Client: This site asks one surface to do opposite jobs. The target's helix offers greasy Val88 and Ala91 beside acidic Glu95, and its loops set basic Lys103 among leucines, with Phe129 close by. A binder has to match the charges without spoiling the greasy contacts. The target is UPF0102 protein SAMN05444486_101672 from Lentibacter, and the binder is an antibody Fv, numbered sequentially along each chain.

Target sequence: METKILPKKTTSARQRGATAYHAGLAAESIAQRHYEQAGYTLLVQRWRGKAGEIDLIFSKNDETVFVEVKRARDFSQAVERIGPAQMVRIATAAEEYAARLPKGLLSSMRIDVALVNGTGACHVVKNAFGA

Starting antibody, heavy and light chains: VH: QVQLQQSGADLVRPGASVKLSCTASGFTDSIDYMHWVKQRPEQGLEWIGRIMLNVGLTKYAPKFQDKATLTADTSSNTAYLQLSSLTSEDTAVYYCGRISEDDSWGQGTTLTVSS VL: DIVMTQSQKLMSTSVGDRVSITCKASQIVKKQVAWYQQKPGQSPKPLIYLASEQATGVPDRFTGSGSGTDFTLTINNVQSDDLADYFCLQLGSPPYTFGAGTKLELK

Folding the sequences together gives this model.
């Protein structure tokens, strides 16, 4: 996916900001396609709760799946890139979203991390906050 | 179905702390909550709180915010309820439970707080 | 906190009867209500979740209905094994709260 150039402020600061934004959108689109090809239905992208933002939310087989998308050159780094504070924020936002579902907090939920590298490869760490 | 096994009955003195355990028989890939419930004969059932087992994220009823601490050890599939500054009002049966479409409850742990 | 009121504390019935146990929430909880059965010395046993869905292994004679604030557990063709305490639980908003219970006994 090719994204339009964002307006410039200063040359280097604008380029770094625009590059990070476009890379984030590309990674999210790659992860979205990966999940949809595996039979998941996208419910919402970049959902904002009071506790934070969730990159992608899917459903499949009555399970709601919350996905954090991370760019990584080496997928072996995945587990080390999610700190406890970020885990708490994502889990809290997931609960906030789930409370609005028909089953409320009885909803079956899973939190995944989707890793995307510079070549567009996507690797999913399912239930990334579990044992 | 997940089976929940709770720790045995306990007799403790006022002012002490106690840690009750609840061990699940298996793992799931889903986010899983363990709820804790207090039951006294004349007072009925009271929800203490719940813990998201895989993250450790807790939520408490306000009544228990300063009384109870919920923790979990995912390596042993065990959730814990710690009760502090015990008084006679803490004498009760304590249940752990998964409250879902496939509910399961532990057998209960009787706690007696007596001088 | 949402108060769950079970107005009938004790109900007397006969084997074969149809019994309705009610539970009223002080605020809207949509369909986020469960029903439990408890016999002396036992942990609660799930009967109904999401107001009307039978839990696994529960006989068909146990049915649930309601939405919003007014909920009913109906026991058709009461059996002697159904003599127990029955509790509702709201799961719409923490802290989750139980009704005080309804004891079902034989006449």
């Amino acid at each position: 996916m090719e994204t339009k150039i964002l307006p410039k402020k200063t040359t280097s600061a604008r380029q770094r900001g625009a590059t990070a934004y476009h890379a984030g959108l590309a990674a999210e689109s790659i992860a979205q396609r990966h999940y949809e090809q595996a039979g998941y239905t996208l419910l919402v992208q970049r959902w904002r709760g009071k506790a934070g933002e969730i990159d992608l939310i899917f459903s499949k087989n009555d399970e709601t799946v919350f996905v954090e998308v991370k760019r990584a050159r080496d997928f072996s780094q995945a587990v080390e890139r999610i700190g406890p504070a970020q885990m708490v924020r994502i889990a809290t936002a997931a609960e906030e979203y789930a409370a609005r579902l028909p089953k409320g907090l009885l909803s079956s939920m899973r939190i995944d991390v989707a890793l995307v590298n510079g070549t567009g490869a996507c690797h999913v760490v399912k239930n990334a906050f579990g044992a | 179905q997940v089976q929940l096994q709770q720790s045995g009955a306990d007799l403790v003195r006022p002012g002490a702390s106690v840690k009750l355990s609840c061990t699940a028989s298996g793992f799931t890939d889903s986010i899983d909550y363990m709820h804790w419930v207090k039951q006294r004969p004349e007072q009925g059932l009271e929800w203490i709180g719940r813990i998201m087992l895989n993250v450790g994220l807790t939520k408490y009823a306000p009544k228990f915010q300063d009384k109870a601490t919920l923790t979990a050890d995912t390596s042993s599939n065990t959730a814990y309820l710690q009760l502090s500054s015990l008084t006679s009002e803490d004498t009760a049966v304590y249940y752990c439970g998964r409250i879902s479409e496939d509910d399961s409850w532990g057998q209960g742990t009787t706690l007696t707080v007596s001088s | 906190d949402i108060v769950m009121t079970q107005s009938q504390k004790l109900m007397s019935t006969s084997v074969g009867d149809r019994v309705s146990i009610t539970c009223k929430a002080s605020q809207i909880v949509k369909k986020q209500v469960a029903w439990y059965q408890q016999k002396p010395g036992q942990s609660p046993k799930p009967l109904i979740y999401l107001a009307s869905e039978q839990a696994t292994g529960v006989p068909d004679r146990f049915t649930g209905s309601g939405s919003g604030t007014d909920f009913t557990l109906t026991i058709n063709n009461v059996q002697s094994d159904d003599l127990a305490d029955y509790f509702c639980l709201q799961l719409g908003s923490p802290p989750y709260t139980f009704g005080a219970g309804t004891k079902l006994e034989l006449k």

Consultant: Nothing here is measured in a laboratory: the structures are computed, and each effect is called from how a structure prediction model scores the interface. Whether any of these antibodies really binds is unknown.

Client: Take heavy R50Q, heavy L57F and light Y96L together. Heavy Arg50 forms a salt bridge with the target's Glu95, heavy Leu57 packs against its Ala91, and light Tyr96 only grazes its Leu105. Does this variant show enhanced predicted affinity over the parent sequence?

Consultant: No, it is predicted to be greatly diminished, and the parent sequence stays. The model finds no reliable placement for the three new side chains. One likely factor is that Gln50 is neutral and cannot replace Arg50's charge opposite Glu95, but the mutations are not separated.

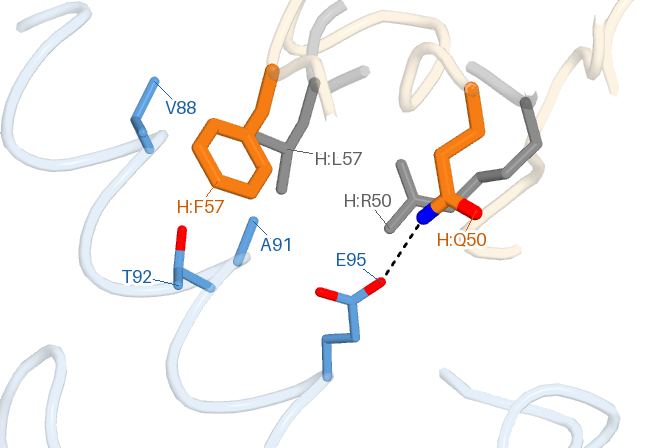
Close-up of heavy L57F and heavy R50Q, with the old side chains in gray, the new ones in orange and the target's Val88, Ala91, Thr92 and Glu95 in blue. The close-ups each come from a single predicted structure, whose polar contacts are dashed; the description keeps to bonds found in a majority of the models.

Client: Next, heavy L57D with light Q32F. Heavy Leu57 still covers the target's Ala91, and the side chain of light Gln32 hydrogen-bonds to the backbone of its Pro102. Is this a better or a worse binder?

Consultant: A worse one, by prediction, so the parent sequence is kept. Neither new residue gets a trustworthy position. Asp57 probably suits greasy Ala91 poorly because it is charged, though Phe32 may share the blame.

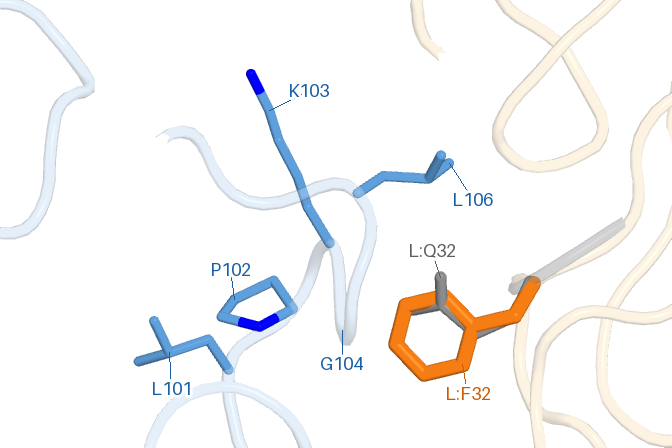
Close-up of light Q32F, laid onto the earlier design's pose, with the target's Leu101, Pro102, Lys103, Gly104 and Leu106.

Client: Now light Q32L with light G92Y. Gln32 has that same hydrogen bond to Pro102, while light Gly92 has no steady contact with the target. Is predicted binding diminished?

Consultant: No, it is enhanced, and both mutations enter the parent sequence. Leu32 gives up the hydrogen bond and packs on the target's Lys103; Tyr92 still makes no steady contact. Leu32 may gain by covering the carbon chain of Lys103, but the pair is only tested together.

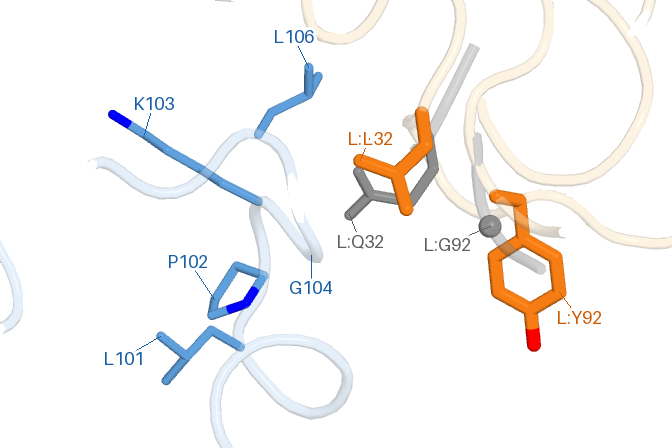
Close-up of light Q32L and light G92Y beside the target's Leu101, Pro102, Lys103, Gly104 and Leu106.

Client: The next step joins heavy L57K to heavy E101Y. Heavy Leu57 now lightly touches the target's Thr92 and Glu95, and heavy Glu101 holds a salt bridge with its Lys103. Is affinity expected to rise?

Consultant: No, it is expected to fall sharply, and the parent sequence is unchanged. The new side chains cannot be placed with confidence. Tyr101 carries no negative charge to pair with Lys103, which is a plausible cause, although L57K is not ruled out.

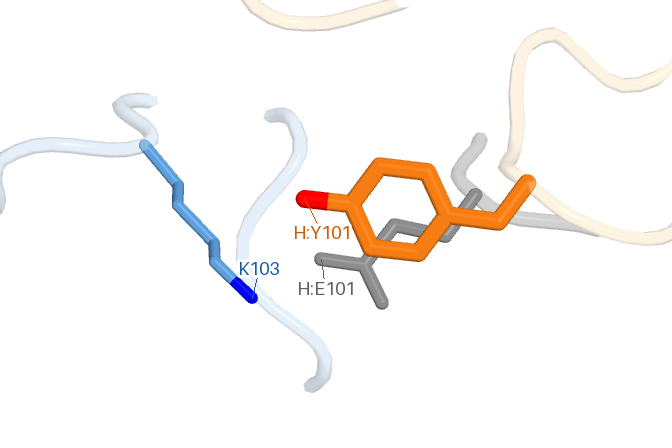
Close-up of heavy E101Y, laid onto the earlier design's pose, with the target's Lys103.

Client: Consider heavy Y33Q and heavy L57I. Heavy Tyr33 both hydrogen-bonds to and packs against the target's Glu95, and Leu57 keeps its light touch on Thr92 and Glu95. Better or worse?

Consultant: Much worse, according to the model, so neither is adopted. Its pose for both residues is unreliable. Gln33 is polar but has no aromatic ring, so lost packing is a reasonable inference; the share owed to L57I is unknown.

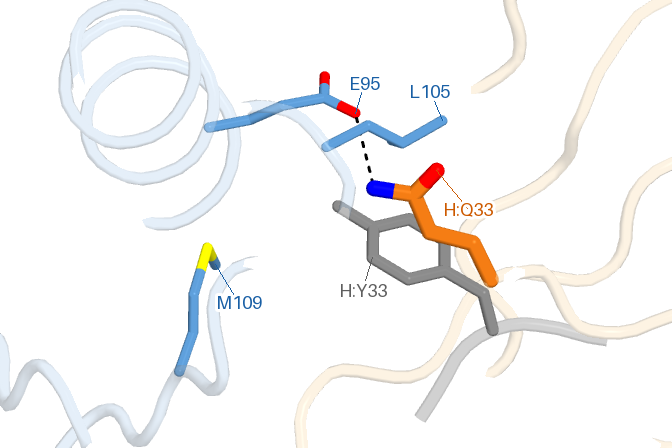
Close-up of heavy Y33Q with the target's Glu95, Leu105 and Met109.

Client: What about heavy F27Y, light L32M and light Y96F? Heavy Phe27 has no steady contact, light Leu32 packs on the target's Lys103, and light Tyr96 grazes its Leu105. Is predicted binding diminished?

Consultant: Yes, diminished, and the parent sequence carries on. Yet Met32 packs on Lys103, Gly104 and Leu106, more of the target than Leu32 reaches. Tyr27 still lacks a steady contact, and Phe96 still only grazes Leu105. The contacts do not explain this loss.

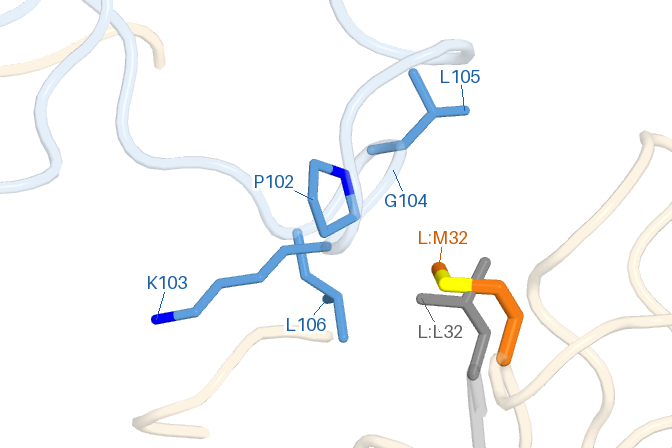
Close-up of light L32M with the target's Pro102, Lys103, Gly104, Leu105 and Leu106.

Client: Then heavy D29L, heavy S30T and light K31D. Heavy Asp29 lightly touches the target's Arg110 and Asn127, heavy Ser30 hydrogen-bonds to its Glu63, and light Lys31 has no steady contact. Does the predicted affinity improve?

Consultant: No, it drops severely, and the parent sequence remains. None of the three new residues is placed dependably, so the contacts offer no explanation and no single mutation can be blamed.

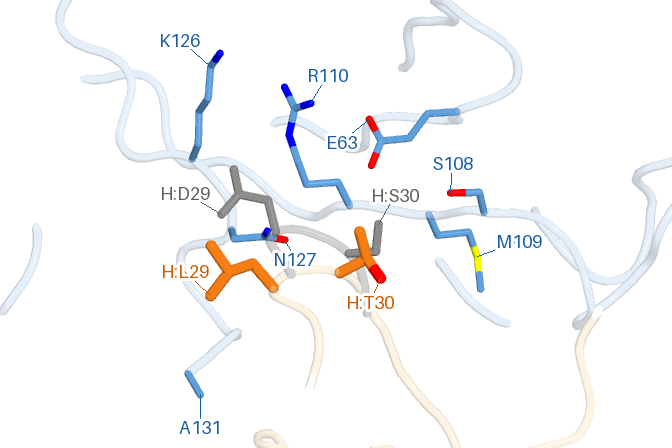
Close-up of heavy S30T and heavy D29L with the target's Glu63, Ser108, Met109, Arg110, Lys126, Asn127 and Ala131.

Client: Another triple: heavy S30E, Y33R and R50T. Ser30 bonds to the target's Glu63, Tyr33 bonds to and packs on its Glu95, and Arg50 forms a salt bridge with Glu95. Is the result a better or a worse binder?

Consultant: A far worse one in the prediction, so the parent sequence holds. No dependable pose emerges for these residues. Thr50 is uncharged, so losing the salt bridge is a likely contributor, alongside two other changes that cannot be weighed.

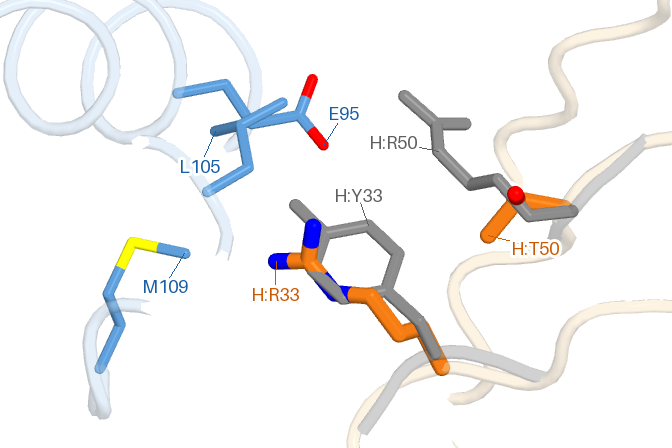
Close-up of heavy Y33R and heavy R50T, laid onto the earlier design's pose, with the target's Glu95, Leu105 and Met109.

Client: Next come heavy S30Y and light L50Q. Ser30 has its hydrogen bond to Glu63, and light Leu50 packs on the target's Lys103 and Leu106. Is predicted binding diminished?

Consultant: Yes, greatly, and neither mutation is kept. The model is unsure where both new side chains go. Polar Gln50 is probably a poorer partner for greasy Leu106, but Tyr30 could matter just as much.

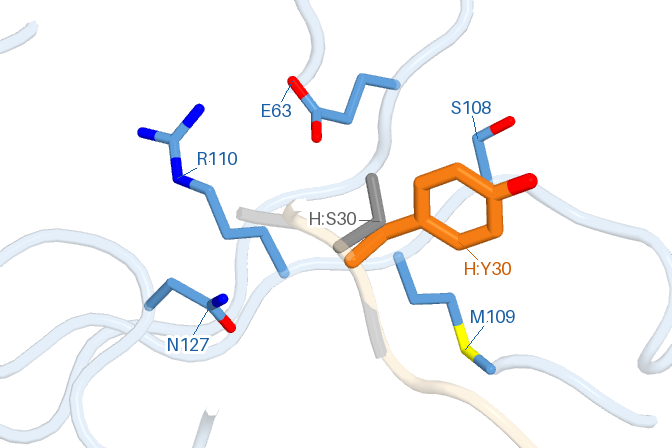
Close-up of heavy S30Y with the target's Glu63, Ser108, Met109, Arg110 and Asn127.

Client: Heavy V55M and heavy S100W follow. Heavy Val55 packs on the target's Val88, Ala91 and Phe129, while heavy Ser100 lightly touches its Leu106. Does this pair raise the predicted affinity?

Consultant: No, it lowers it heavily, and the parent sequence is retained. Neither residue has a credible position. Both replacements are larger, so crowding is a fair guess, without showing which one does the harm.

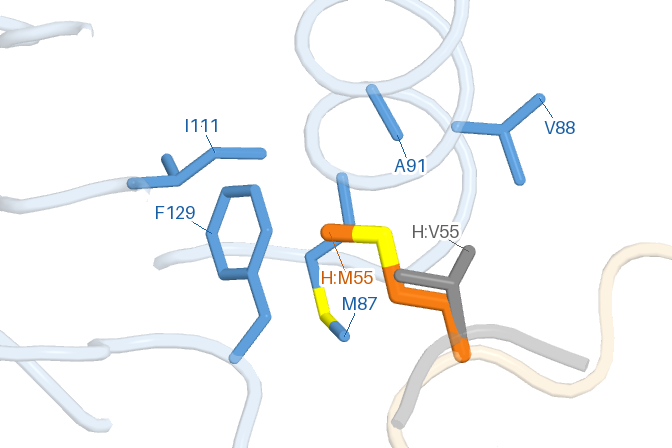
Close-up of heavy V55M, laid onto the earlier design's pose, with the target's Met87, Val88, Ala91, Ile111 and Phe129.

Client: Now heavy D29A with heavy S30T. Asp29 lightly touches Arg110 and Asn127, and Ser30 bonds to Glu63. Better or worse?

Consultant: Neither; it is predicted to be comparable, and the parent sequence is left as it is. Ala29 lightly touches the target's Asn127 and Gly130. Thr30 loses the hydrogen bond but brushes Glu63, Met109, Arg110 and Asn127, while heavy Leu57 now packs on Thr92. These small contacts may offset the lost bond.

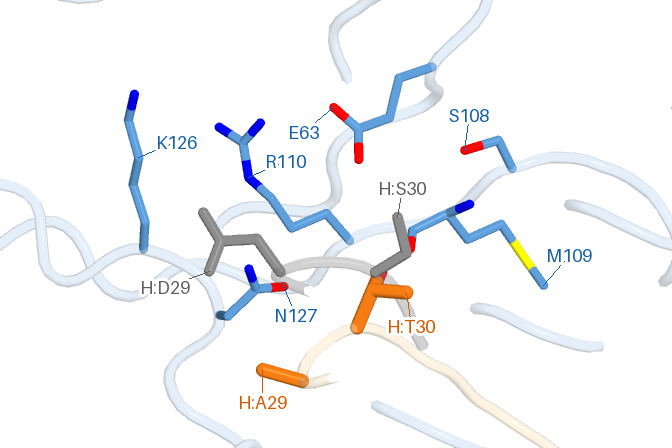
Close-up of heavy S30T and heavy D29A with the target's Glu63, Ser108, Met109, Arg110, Lys126 and Asn127.

Client: Heavy S30T again, this time with light P94D. Ser30 has the bond to Glu63, and light Pro94 has no steady contact. Is predicted binding diminished?

Consultant: No, it is enhanced, and both mutations join the parent sequence. Thr30 again swaps the hydrogen bond for light touches, on Glu63, Met109 and Asn127. Asp94 makes no steady contact. Nothing in these contacts clearly accounts for the gain.

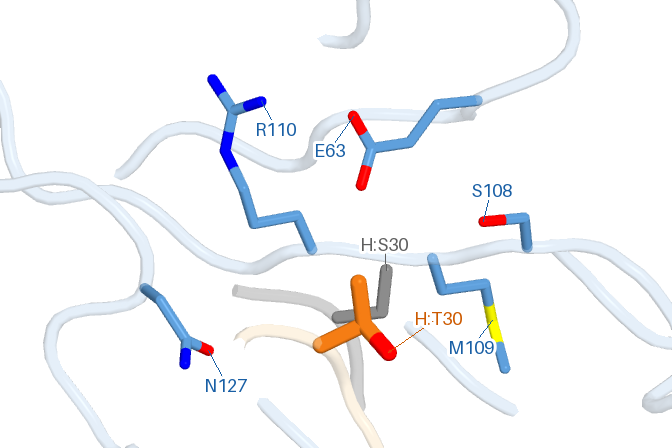
Close-up of heavy S30T with the target's Glu63, Ser108, Met109, Arg110 and Asn127.

Client: Try heavy D29L, light K31D and light Y92G. The backbone of heavy Asp29 now hydrogen-bonds to the target's Asn127; light Lys31 and Tyr92 have no steady contact. Is affinity expected to be enhanced?

Consultant: No, it is expected to be comparable, so none is carried forward. Leu29 makes no steady contact, nor do Asp31 and Gly92, but heavy Arg50 now also packs on the target's Leu105, perhaps compensating for the lost bond. D29L and K31D also appear in the earlier triple that fares so badly, so their effect seems to depend on the company they keep.

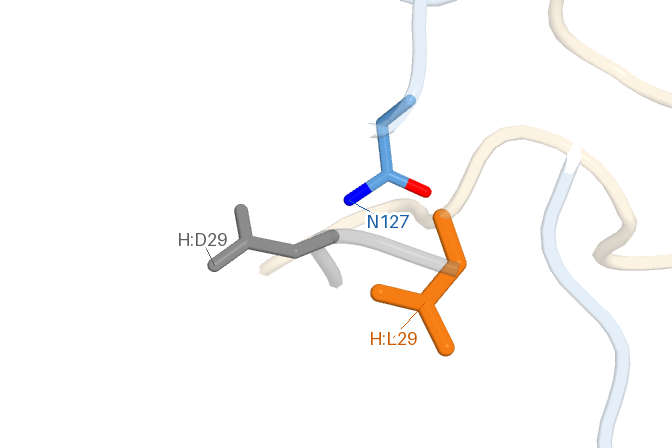
Close-up of heavy D29L with the target's Asn127.

Client: Heavy R50H and heavy S100T next. Arg50 has its salt bridge with Glu95, and Ser100 lightly touches Leu106. A better or a worse binder?

Consultant: Much worse, as modelled, and the parent sequence stands. His50 only grazes Glu95 and Leu105, and Thr100 touches Leu106 as lightly as Ser100 does. Histidine is smaller than arginine and mostly neutral, so the weakened charge pairing is the likelier cause.

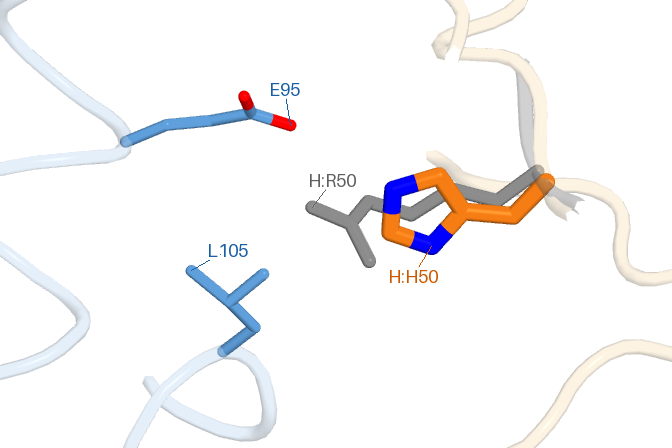
Close-up of heavy R50H with the target's Glu95 and Leu105.

Client: Then heavy N54G, light A55H and light Y96W. Heavy Asn54 packs on the target's Phe129 and Gly130, light Ala55 has no steady contact, and light Tyr96 grazes Leu105. Is predicted binding diminished?

Consultant: No, it is enhanced, and all three enter the parent sequence. Gly54 only brushes Phe129, Gly130 and Ala131, and His55 has no steady contact. Trp96, however, packs on Leu105, as does heavy Arg50, and heavy Thr74 packs on Ala131. Tryptophan's larger aromatic surface plausibly helps, though the three are not tested apart.

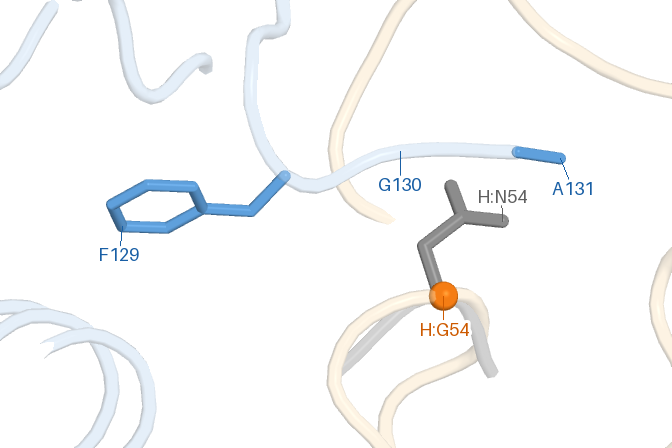
Close-up of heavy N54G with the target's Phe129, Gly130 and Ala131.

Client: Heavy Y33E and heavy V55I now. Tyr33 bonds to and packs on Glu95, and Val55 packs on Val88, Ala91 and Phe129. Does the predicted affinity go up?

Consultant: No, it goes down steeply, and the parent sequence is untouched. Neither new side chain settles into a reliable pose. Glu33 would put a negative charge near the target's own Glu95, so repulsion is a sensible inference; V55I remains unresolved.

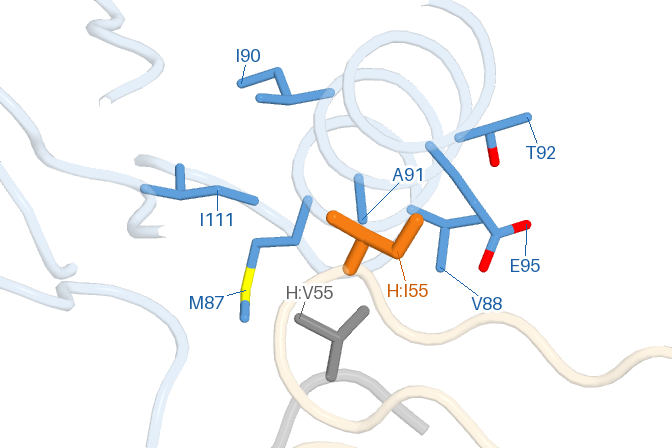
Close-up of heavy V55I, laid onto the earlier design's pose, with the target's Met87, Val88, Ile90, Ala91, Thr92, Glu95 and Ile111.

Client: And heavy G54H with heavy S100Y? Gly54 brushes Phe129, Gly130 and Ala131, and Ser100 lightly touches Leu106. Better or worse?

Consultant: Far worse, the model predicts, so the parent sequence does not change. Again the new residues lack a trustworthy placement. Both are much bulkier than what they replace, which suggests crowding at one position or both.

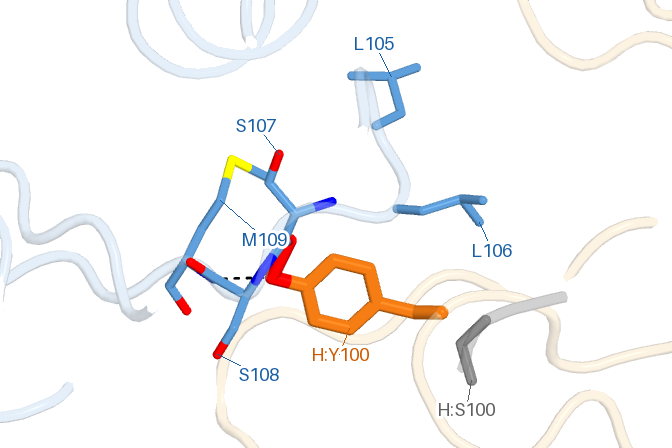
Close-up of heavy S100Y with the target's Leu105, Leu106, Ser107, Ser108 and Met109.

Client: Which sequence is best overall?

Consultant: The one reached with N54G, A55H and Y96W. It differs from the start by heavy S30T and N54G and light Q32L, A55H, G92Y, P94D and Y96W, and is predicted to be a far stronger binder than the start, with a confidently modelled interface.

Best design, heavy and light chains: VH: QVQLQQSGADLVRPGASVKLSCTASGFTDTIDYMHWVKQRPEQGLEWIGRIMLGVGLTKYAPKFQDKATLTADTSSNTAYLQLSSLTSEDTAVYYCGRISEDDSWGQGTTLTVSS VL: DIVMTQSQKLMSTSVGDRVSITCKASQIVKKLVAWYQQKPGQSPKPLIYLASEQHTGVPDRFTGSGSGTDFTLTINNVQSDDLADYFCLQLYSDPWTFGAGTKLELK

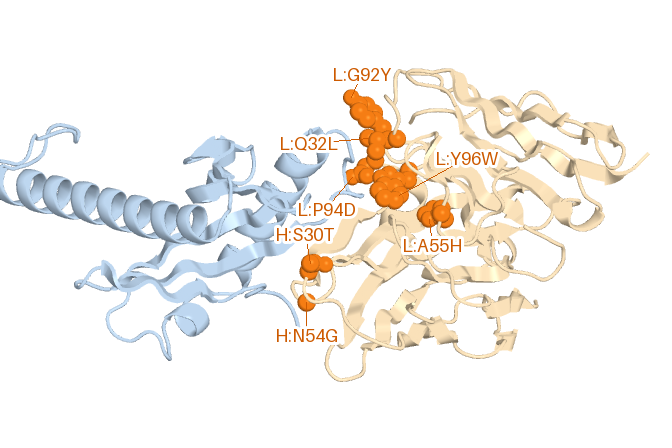
The whole final complex, with the target in pale blue, the binder in pale orange and the side chains that differ from the start as orange spheres.

Client: What does this target want from a binder?

Consultant: The predictions favor matched charges set among snug greasy contacts. Heavy Arg50 pairs with the target's Glu95, and every replacement tried, Gln, Thr or His, falls in a much weaker variant. Heavy Glu101 pairs with Lys103, and its one replacement, Tyr, does badly too. Heavy Tyr33 serves Glu95 with both a hydrogen bond and a ring; Gln, Arg and Glu all accompany large losses.

Around these, the helix favors medium-sized greasy side chains: heavy Val55 on Val88, Ala91 and Phe129, and heavy Leu57 on Ala91 and Thr92. Even close relatives such as isoleucine sit in losing variants there, though always beside another mutation. On the light chain, Leu32 and Leu50 cover Lys103, Leu50 and Leu91 reach Leu106, and Trp96 covers Leu105. Greasiness alone is not enough at position 32, since Phe and Met both appear in weaker variants.

Heavy position 54 appears to favor something small, and heavy 100 is best left as serine, although even the slight change to Thr is tested only beside R50H. Heavy position 30 accepts Thr in some combinations, while Glu and Tyr appear only in poor ones. What to avoid, then, is removing a charge partner, placing an acid near Glu95, or adding bulk at heavy 54, 55 or 100. Because every step changes several residues at once, these are leanings for single mutations to test, not settled rules.